User: The target is the arsenite efflux transporter metallochaperone ArsD from Sulfobacillus.

Target sequence (residues unprefixed): MRVEIFDPELCCTSGVCGSAPDPTLIRVEEMLEQLKAEGATVARYQMSRQATAFTENPTVYRTLLESGTAALPITAIDGVVQFVGRYPTYAELHGTRASSGREA

Starting antibody Fv (heavy H: and light L:, each numbered sequentially): VH: EVQLVESGGGLVQPGGSLRLSCAASGFTSSYVEYHWVRQAPGKGLEWVAYIMPYFGLKYYADSVKGRFTISADTSKNTAYLQMNSLRAEDTAVYYCARIDLFVFYDDVTLTRIQYWGQGTLVTVSS VL: DIQMTQSPSSLSASVGDRVTITCRASQSIESYLAWYQQKPGKAPKLLIYSASNLQSGVPSRFSGSRSGTDFTLTISSLQPEDFATYYCQQKYDSPYTFGQGTKVEIK

Predicted starting complex, target first:
Amino acid sequence: MRVEIFDPELCCTSGVCGSAPDPTLIRVEEMLEQLKAEGATVARYQMSRQATAFTENPTVYRTLLESGTAALPITAIDGVVQFVGRYPTYAELHGTRASSGREA
Amino acid sequence: EVQLVESGGGLVQPGGSLRLSCAASGFTSSYVEYHWVRQAPGKGLEWVAYIMPYFGLKYYADSVKGRFTISADTSKNTAYLQMNSLRAEDTAVYYCARIDLFVFYDDVTLTRIQYWGQGTLVTVSS
Amino acid sequence: DIQMTQSPSSLSASVGDRVTITCRASQSIESYLAWYQQKPGKAPKLLIYSASNLQSGVPSRFSGSRSGTDFTLTISSLQPEDFATYYCQQKYDSPYTFGQGTKVEIK
């Protein structure tokens, strides 16, 4: 699984910075670390540094043209935009309990 | 037909200033990036800066940060590079590159068209 | 900053030869790499974007490929008009650094 996050402009790569980091960004960083440990590839982009990632993804760029930076963050899974305007949860990226299918 | 013309190059003493312009003419999109790329005599290409005017975003190479300022006037289809505190190592041909992004009628196609100007020479010498 | 190490710095080849130029990134840049051709006194011309996509209007003898952080520009059958200097540029992370260039001379 390949996860790409198109972030708003953050204080650092993860946005977890300073003495009182945003709890949502802490959760996101923990989620992404868990996904990497499970074999996912993860990339994060900010437009000021990785503009090409934004402009070479037609769906991402069109969303930005239509909604402005309020559309960020955007998350793509295996090249397909799945989440706009918010970060996904771990369950959403795992396809939830229903998708696990194999007995326990 | 889109053309890019750089201007404002010339001879300047160390510590001096110059302002480069990159004027676009012809049909263009409402959505643009400008890049400045320089090439010292007999040397390779060096990326200098870019601006995405719609988003208000700029970025600079470390070698010019704090001395150069990129800006754009979208009503004039023109980008600028203000170069202050010039040094001998800033001597180069300065190219403007512009990337236009177009949305076609099918609503799923973005076309990127990349244009380059002819370059303008900046010489920093005592 | 991401450093792009390009090789060779120059080469000489005959018309019809297969020519290969390589670029190595100092870290992963995924496929965000462009190849440019520059002739003396002219601005660079985009040949390949996203590592392997041929720019419109560029002859099909040009191709690009990626293996990890190693990128290759190939000219399958060198033509007299291919005398130029070639540059790679990573477009993954600002600053968008170039390789040092490869000068291709026709014998």

All structures and binding effects here are predictions, so experiments might show something different.

The first step is H:D107R + L:Y92T. What happens?

Advisor: H:D107 only grazes R62, and L:Y92 brushes Y45, R49 and Q50. The pair is inferior by the score, so the starting antibody remains the working design. H:R107 stays near R62, while L:T92 no longer reaches Y45. Like-charge repulsion or the missing ring could be responsible.

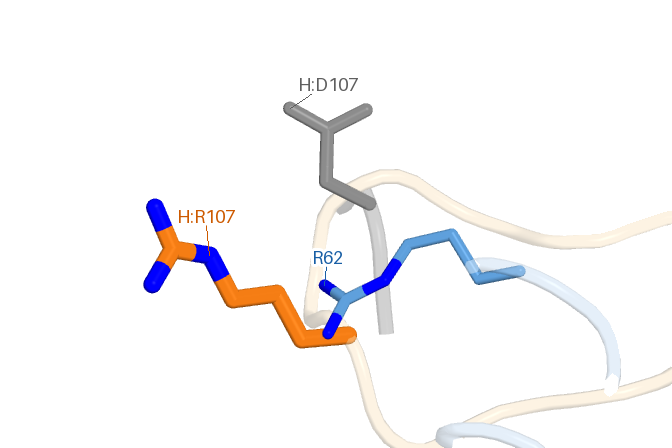
H:D107R near R62, with the old binder laid onto the new pose, the old side chain gray, the new one orange and target residues blue. Throughout, dashed lines are the polar contacts of just the one model drawn; a bond that most other predictions lack is treated as absent in the text.

User: What about H:V103L + L:Y32F?

Advisor: H:V103 in CDR-H3 rests against L65, and L:Y32 in CDR-L1 against T52 and A53. This variant is superior by the score and becomes the working design. Both positions keep their partners, with H:L103 adding R62 and L:F32 adding Y45. Broader nonpolar packing probably helps, though neither mutation can be credited alone.

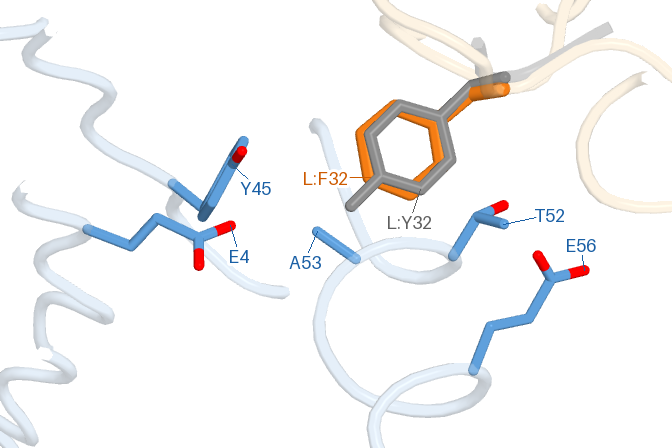
L:Y32F with E4, Y45, T52, A53 and E56.

User: How does H:L101S + L:S50Y fare?

Advisor: H:L101 lies against T55 and Y61, while L:S50 in CDR-L2 hydrogen-bonds to E56. The result is far inferior by the score and is dropped. The complex cannot be placed reliably, so its contacts are unknown. Tyrosine may crowd the E56 region, or serine may be too polar beside Y61.

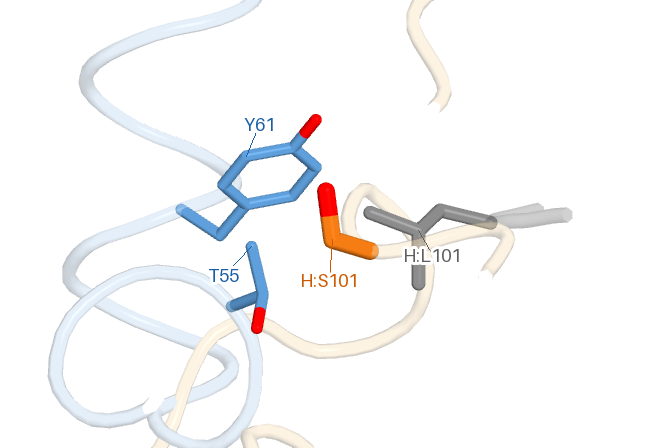
H:L101S beside T55 and Y61, with the variant laid onto the earlier design's pose.

User: And H:Y105R + L:E30Y?

Advisor: H:Y105 has no lasting target contact. L:E30 forms a salt bridge with R2 and both touches and hydrogen-bonds to Y45, but sits near the negative E4. The score is essentially unchanged, and neither mutation is kept. H:R105 remains unengaged, and L:Y30 leans on A43. New packing and relief from repulsion may offset the lost bonds.

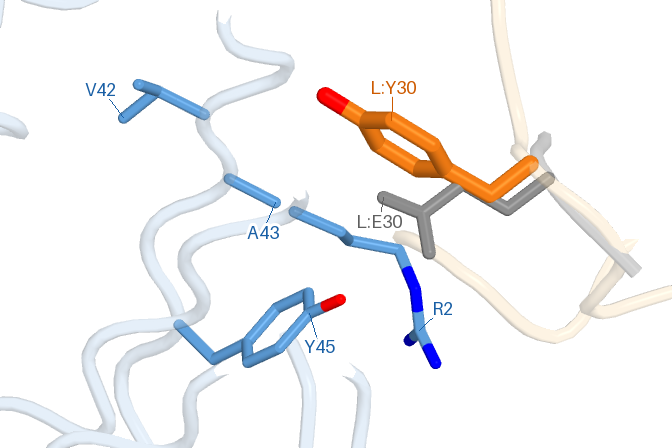
L:E30Y with R2, V42, A43 and Y45.

User: What does H:V108D do alone?

Advisor: H:V108 in CDR-H3 hydrogen-bonds to R62 through its backbone. The variant ties with the working design, which stays. Aspartate makes a salt bridge with R62 instead, perhaps only repaying the lost bond and the cost of stripping water from the charges.

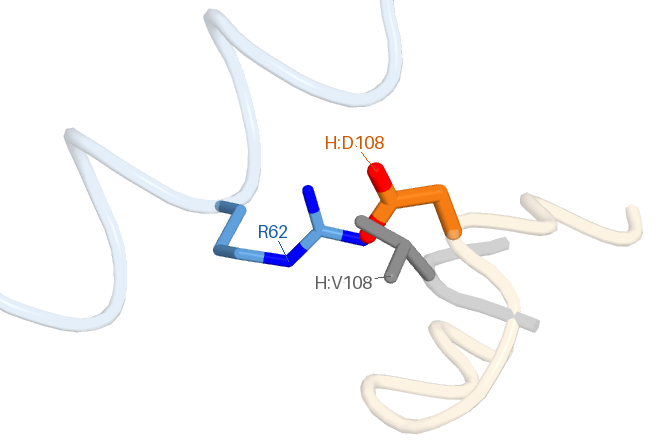
H:V108D beside R62.

User: What comes of H:F55N + L:E30F?

Advisor: H:F55 in CDR-H2 covers M47, Y61 and T69, and L:E30 engages R2 and Y45. By the score this pair is inferior, so it is set aside. H:N55 merely skims M47, while L:F30 lies on T41 and A43. Since an aromatic at L:30 is tolerated in the earlier pair, losing the heavy-chain ring is the likelier cause.

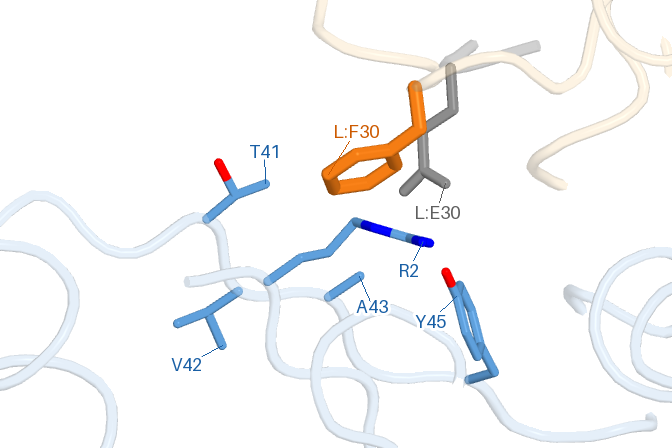
L:E30F with R2, T41, V42, A43 and Y45.

User: How about L:S94M?

Advisor: L:S94 in CDR-L3 sits against R49, hydrogen-bonding through both its backbone and its hydroxyl. Methionine proves superior by the score and is carried forward. It gives up the hydroxyl's bond but retains the backbone bonds and packing, and nearby L:Y96 gains hydrogen bonds to T52. The longer, nonpolar side chain may seat the loop better along the arginine.

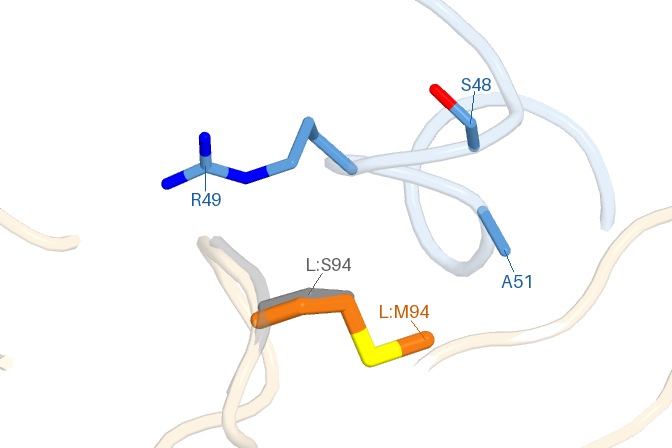
L:S94M with S48, R49 and A51.

User: Where does H:V108P + L:F32V land?

Advisor: H:V108 now only brushes P58 and R62, whereas L:F32 spans Y45, T52 and A53. This step is inferior by the score and is discarded. Proline makes the same faint contacts, but L:V32 reaches only T52, suggesting that valine is too small for this patch.

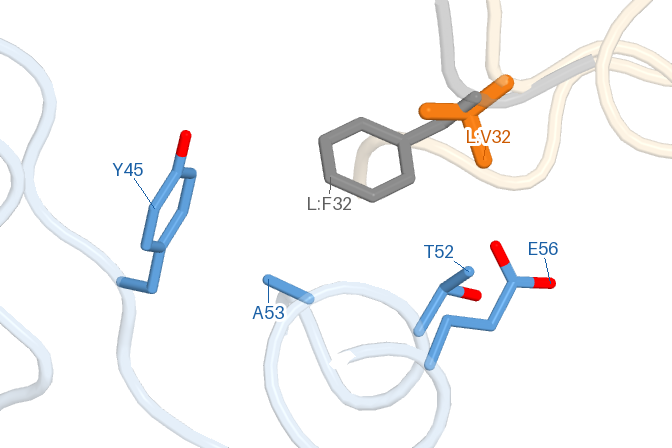
L:F32V with Y45, T52, A53 and E56.

User: What follows from H:T109I + L:Y96D?

Advisor: H:T109 grazes R62, and L:Y96 hydrogen-bonds to T52 and the backbones of A51 and T52. The score hardly moves, leaving the working design in place. Neither new residue holds a steady contact, so the tyrosine's bonds seem less important than they look.

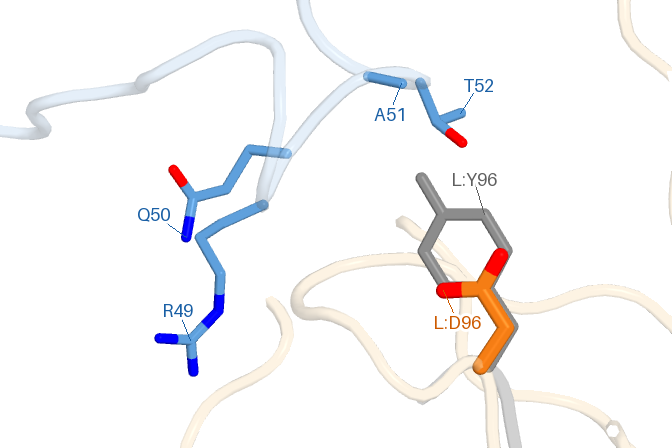
L:Y96D with R49, Q50, A51 and T52.

User: And H:F55S by itself?

Advisor: The H:F55 ring rests on M47, Y61 and T69. Serine is inferior by the score and is not adopted. It loses touch with the target, and H:Y50 loses its hydrogen bonds to the M47 and S48 backbone. As the asparagine variant also suggests, this largely hydrophobic surface appears to need a sizeable nonpolar partner.

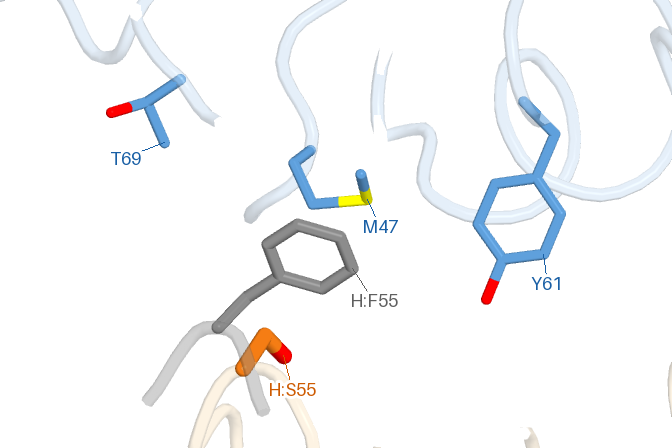
H:F55S with M47, Y61 and T69.

User: What is the effect of H:T109E?

Advisor: H:T109 sits at the edge of contact with R62. The two designs are level by the score, so threonine stays. Glutamate only skims P58 and R62 and forms no salt bridge, which suggests a peripheral position.

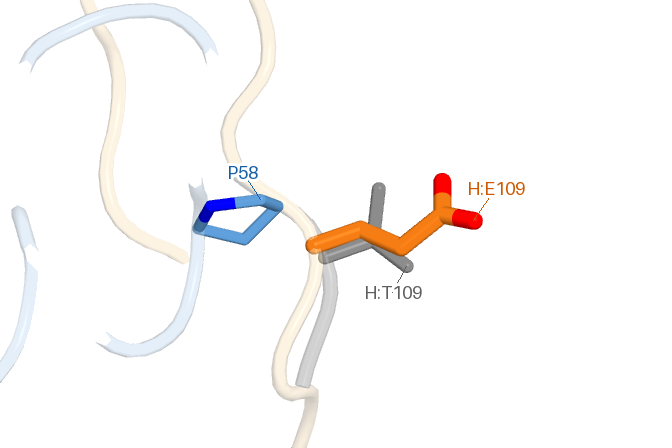
H:T109E near P58.

User: How does H:L101P compare?

Advisor: H:L101 in CDR-H3 contacts T55 and Y61. The score is about the same, and leucine is retained. Proline still meets Y61, while H:R112 gains a hydrogen bond to T55. A compact nonpolar residue apparently suffices, so the large drop with H:L101S + L:S50Y may reflect serine's polarity or tyrosine's bulk.

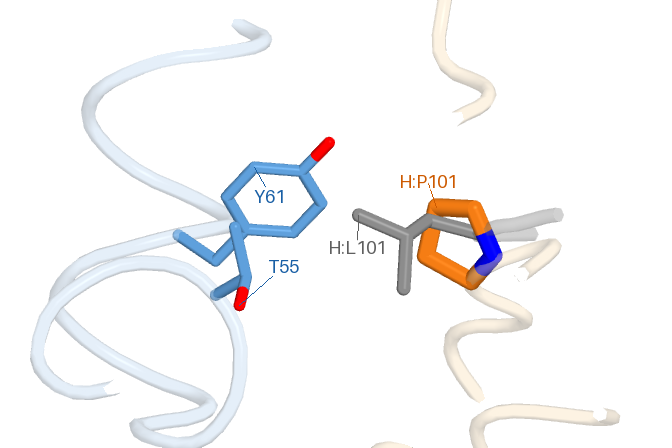
H:L101P beside T55 and Y61.

User: What happens with H:Y31K + L:K91E?

Advisor: H:Y31 in CDR-H1 touches L65. L:K91 in CDR-L3 lies against T52 and bonds to it through the backbone. The combination is superior by the score and becomes the working design. Both new residues keep the packing, and H:Y54 and H:F55 gain contact with L65 and L64, respectively. That may help, but L:E91 loses the backbone bond and sits near the like-charged E56, and H:Y50 loses its bonds to M47 and S48. The contacts do not clearly explain the gain.

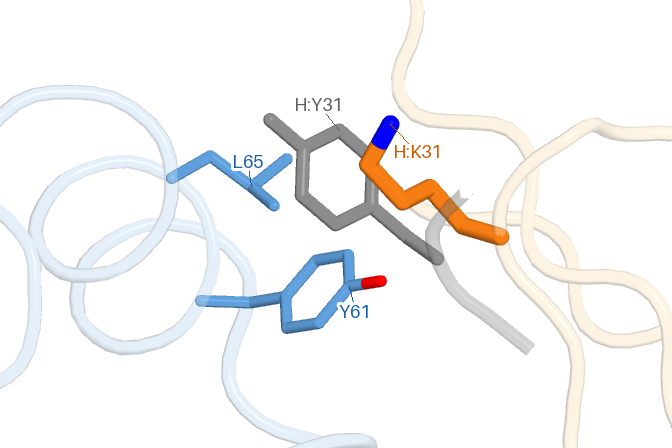
H:Y31K with Y61 and L65.

User: What about H:D107P + H:V108L?

Advisor: H:D107 now rests on R62 and forms a salt bridge with it, while H:V108 just reaches P58. With no real difference in the score, the working design stands. Proline lets go of the target, but leucine spreads over P58, T59 and R62, plausibly an even trade of charge pairing for packing.

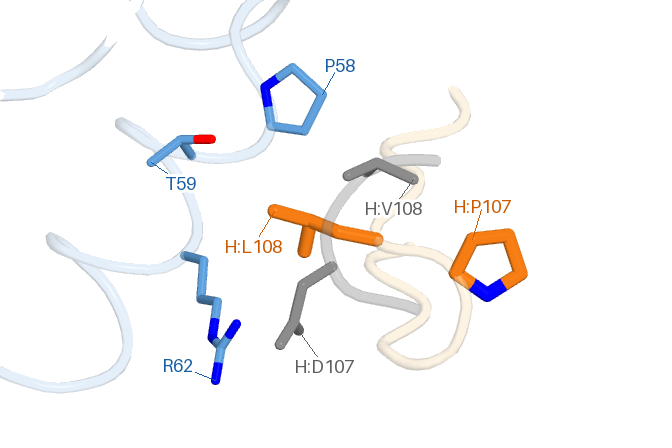
H:D107P + H:V108L with P58, T59 and R62.

User: How does L:E30R + L:Y96G turn out?

Advisor: L:E30 touches and hydrogen-bonds to Y45 near E4, and L:Y96 bonds to A51 and T52. By the score the variant is far inferior, and it is dropped. L:R30 keeps a bond to Y45 and meets A43 but approaches the positive R2, while L:G96 has no stable contact. Other replacements at both positions are tolerated, so repulsion from R2, a loop loosened by glycine, or both may be to blame.

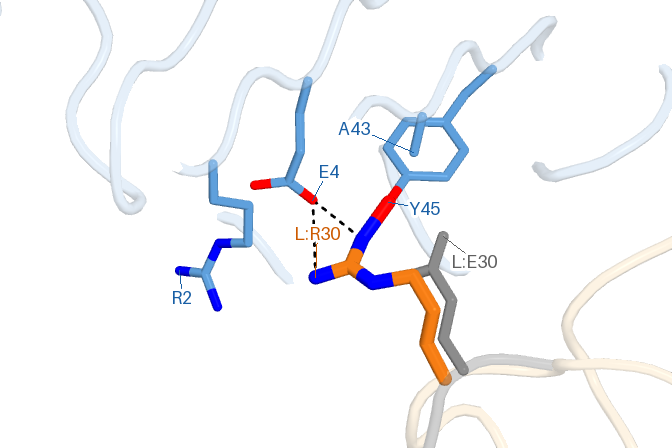
L:E30R with R2, E4, A43 and Y45.

User: And H:R112Q + L:M94V?

Advisor: H:R112 in CDR-H3 hydrogen-bonds to T55 and lies against E56, while L:M94 holds R49. This pair comes out inferior by the score and is not kept. Valine preserves the R49 contacts. Glutamine bonds to the T55 backbone but leaves E56, and the salt bridge from H:D107 to R62 disappears. Removing a positive charge beside E56 may be the cost, though branched valine could also strain its loop.

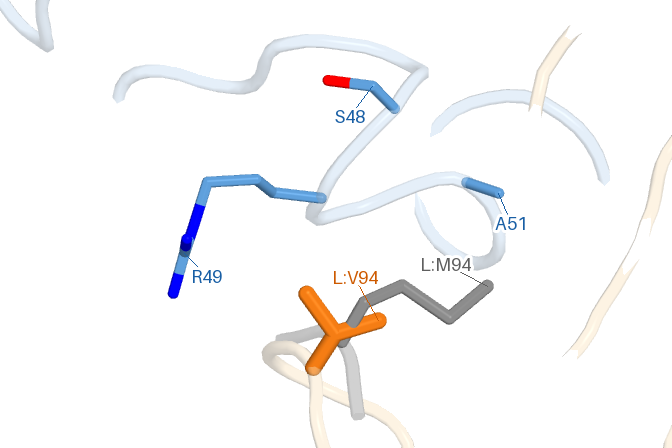
L:M94V with S48, R49 and A51.

User: Which design is best overall?

Advisor: It carries H:Y31K + H:V103L + L:Y32F + L:K91E + L:S94M. It is far superior to the start by the score, with a confidently predicted interface.

Its sequence is: VH: EVQLVESGGGLVQPGGSLRLSCAASGFTSSKVEYHWVRQAPGKGLEWVAYIMPYFGLKYYADSVKGRFTISADTSKNTAYLQMNSLRAEDTAVYYCARIDLFLFYDDVTLTRIQYWGQGTLVTVSS VL: DIQMTQSPSSLSASVGDRVTITCRASQSIESFLAWYQQKPGKAPKLLIYSASNLQSGVPSRFSGSRSGTDFTLTISSLQPEDFATYYCQQEYDMPYTFGQGTKVEIK

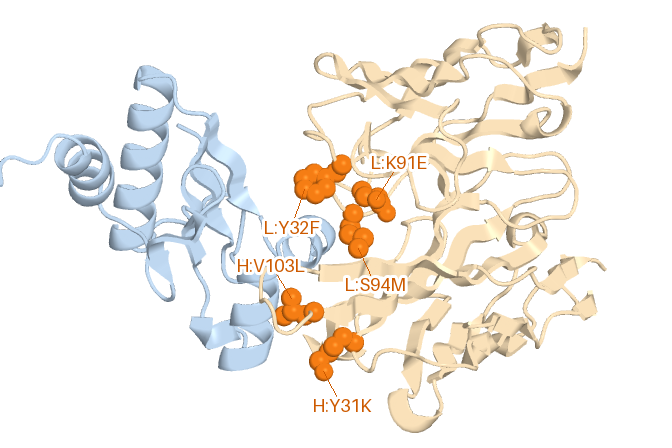
The whole final complex, with the target pale blue, the binder pale orange and side chains that differ from the start as orange spheres.

User: What does this target want from a binder?

Advisor: The predictions favor nonpolar coverage of M47 and the helical surface from P58 to L65, with phenylalanine at H:55, leucine or proline at H:101, and leucines at H:103 and the untested H:110. On the light chain, they favor phenylalanine at L:32 over T52 and A53, and methionine at L:94, whose backbone bonds to R49 beside the salt bridge from L:D93. Arginine at H:112 near E56 also seems worth keeping. The preferences at H:55 and L:94 are clearest because single mutations isolate them, whereas H:K31 and L:E91 are supported only together, as are H:L103 and L:F32.

For predicted binding, avoid small polar residues at H:55. The paired steps also caution against shrinking L:32, placing arginine near R2 or R62, and introducing serine at H:101, tyrosine at L:50 or glycine at L:96. Extra acidic residues near R62 bring no computed gain.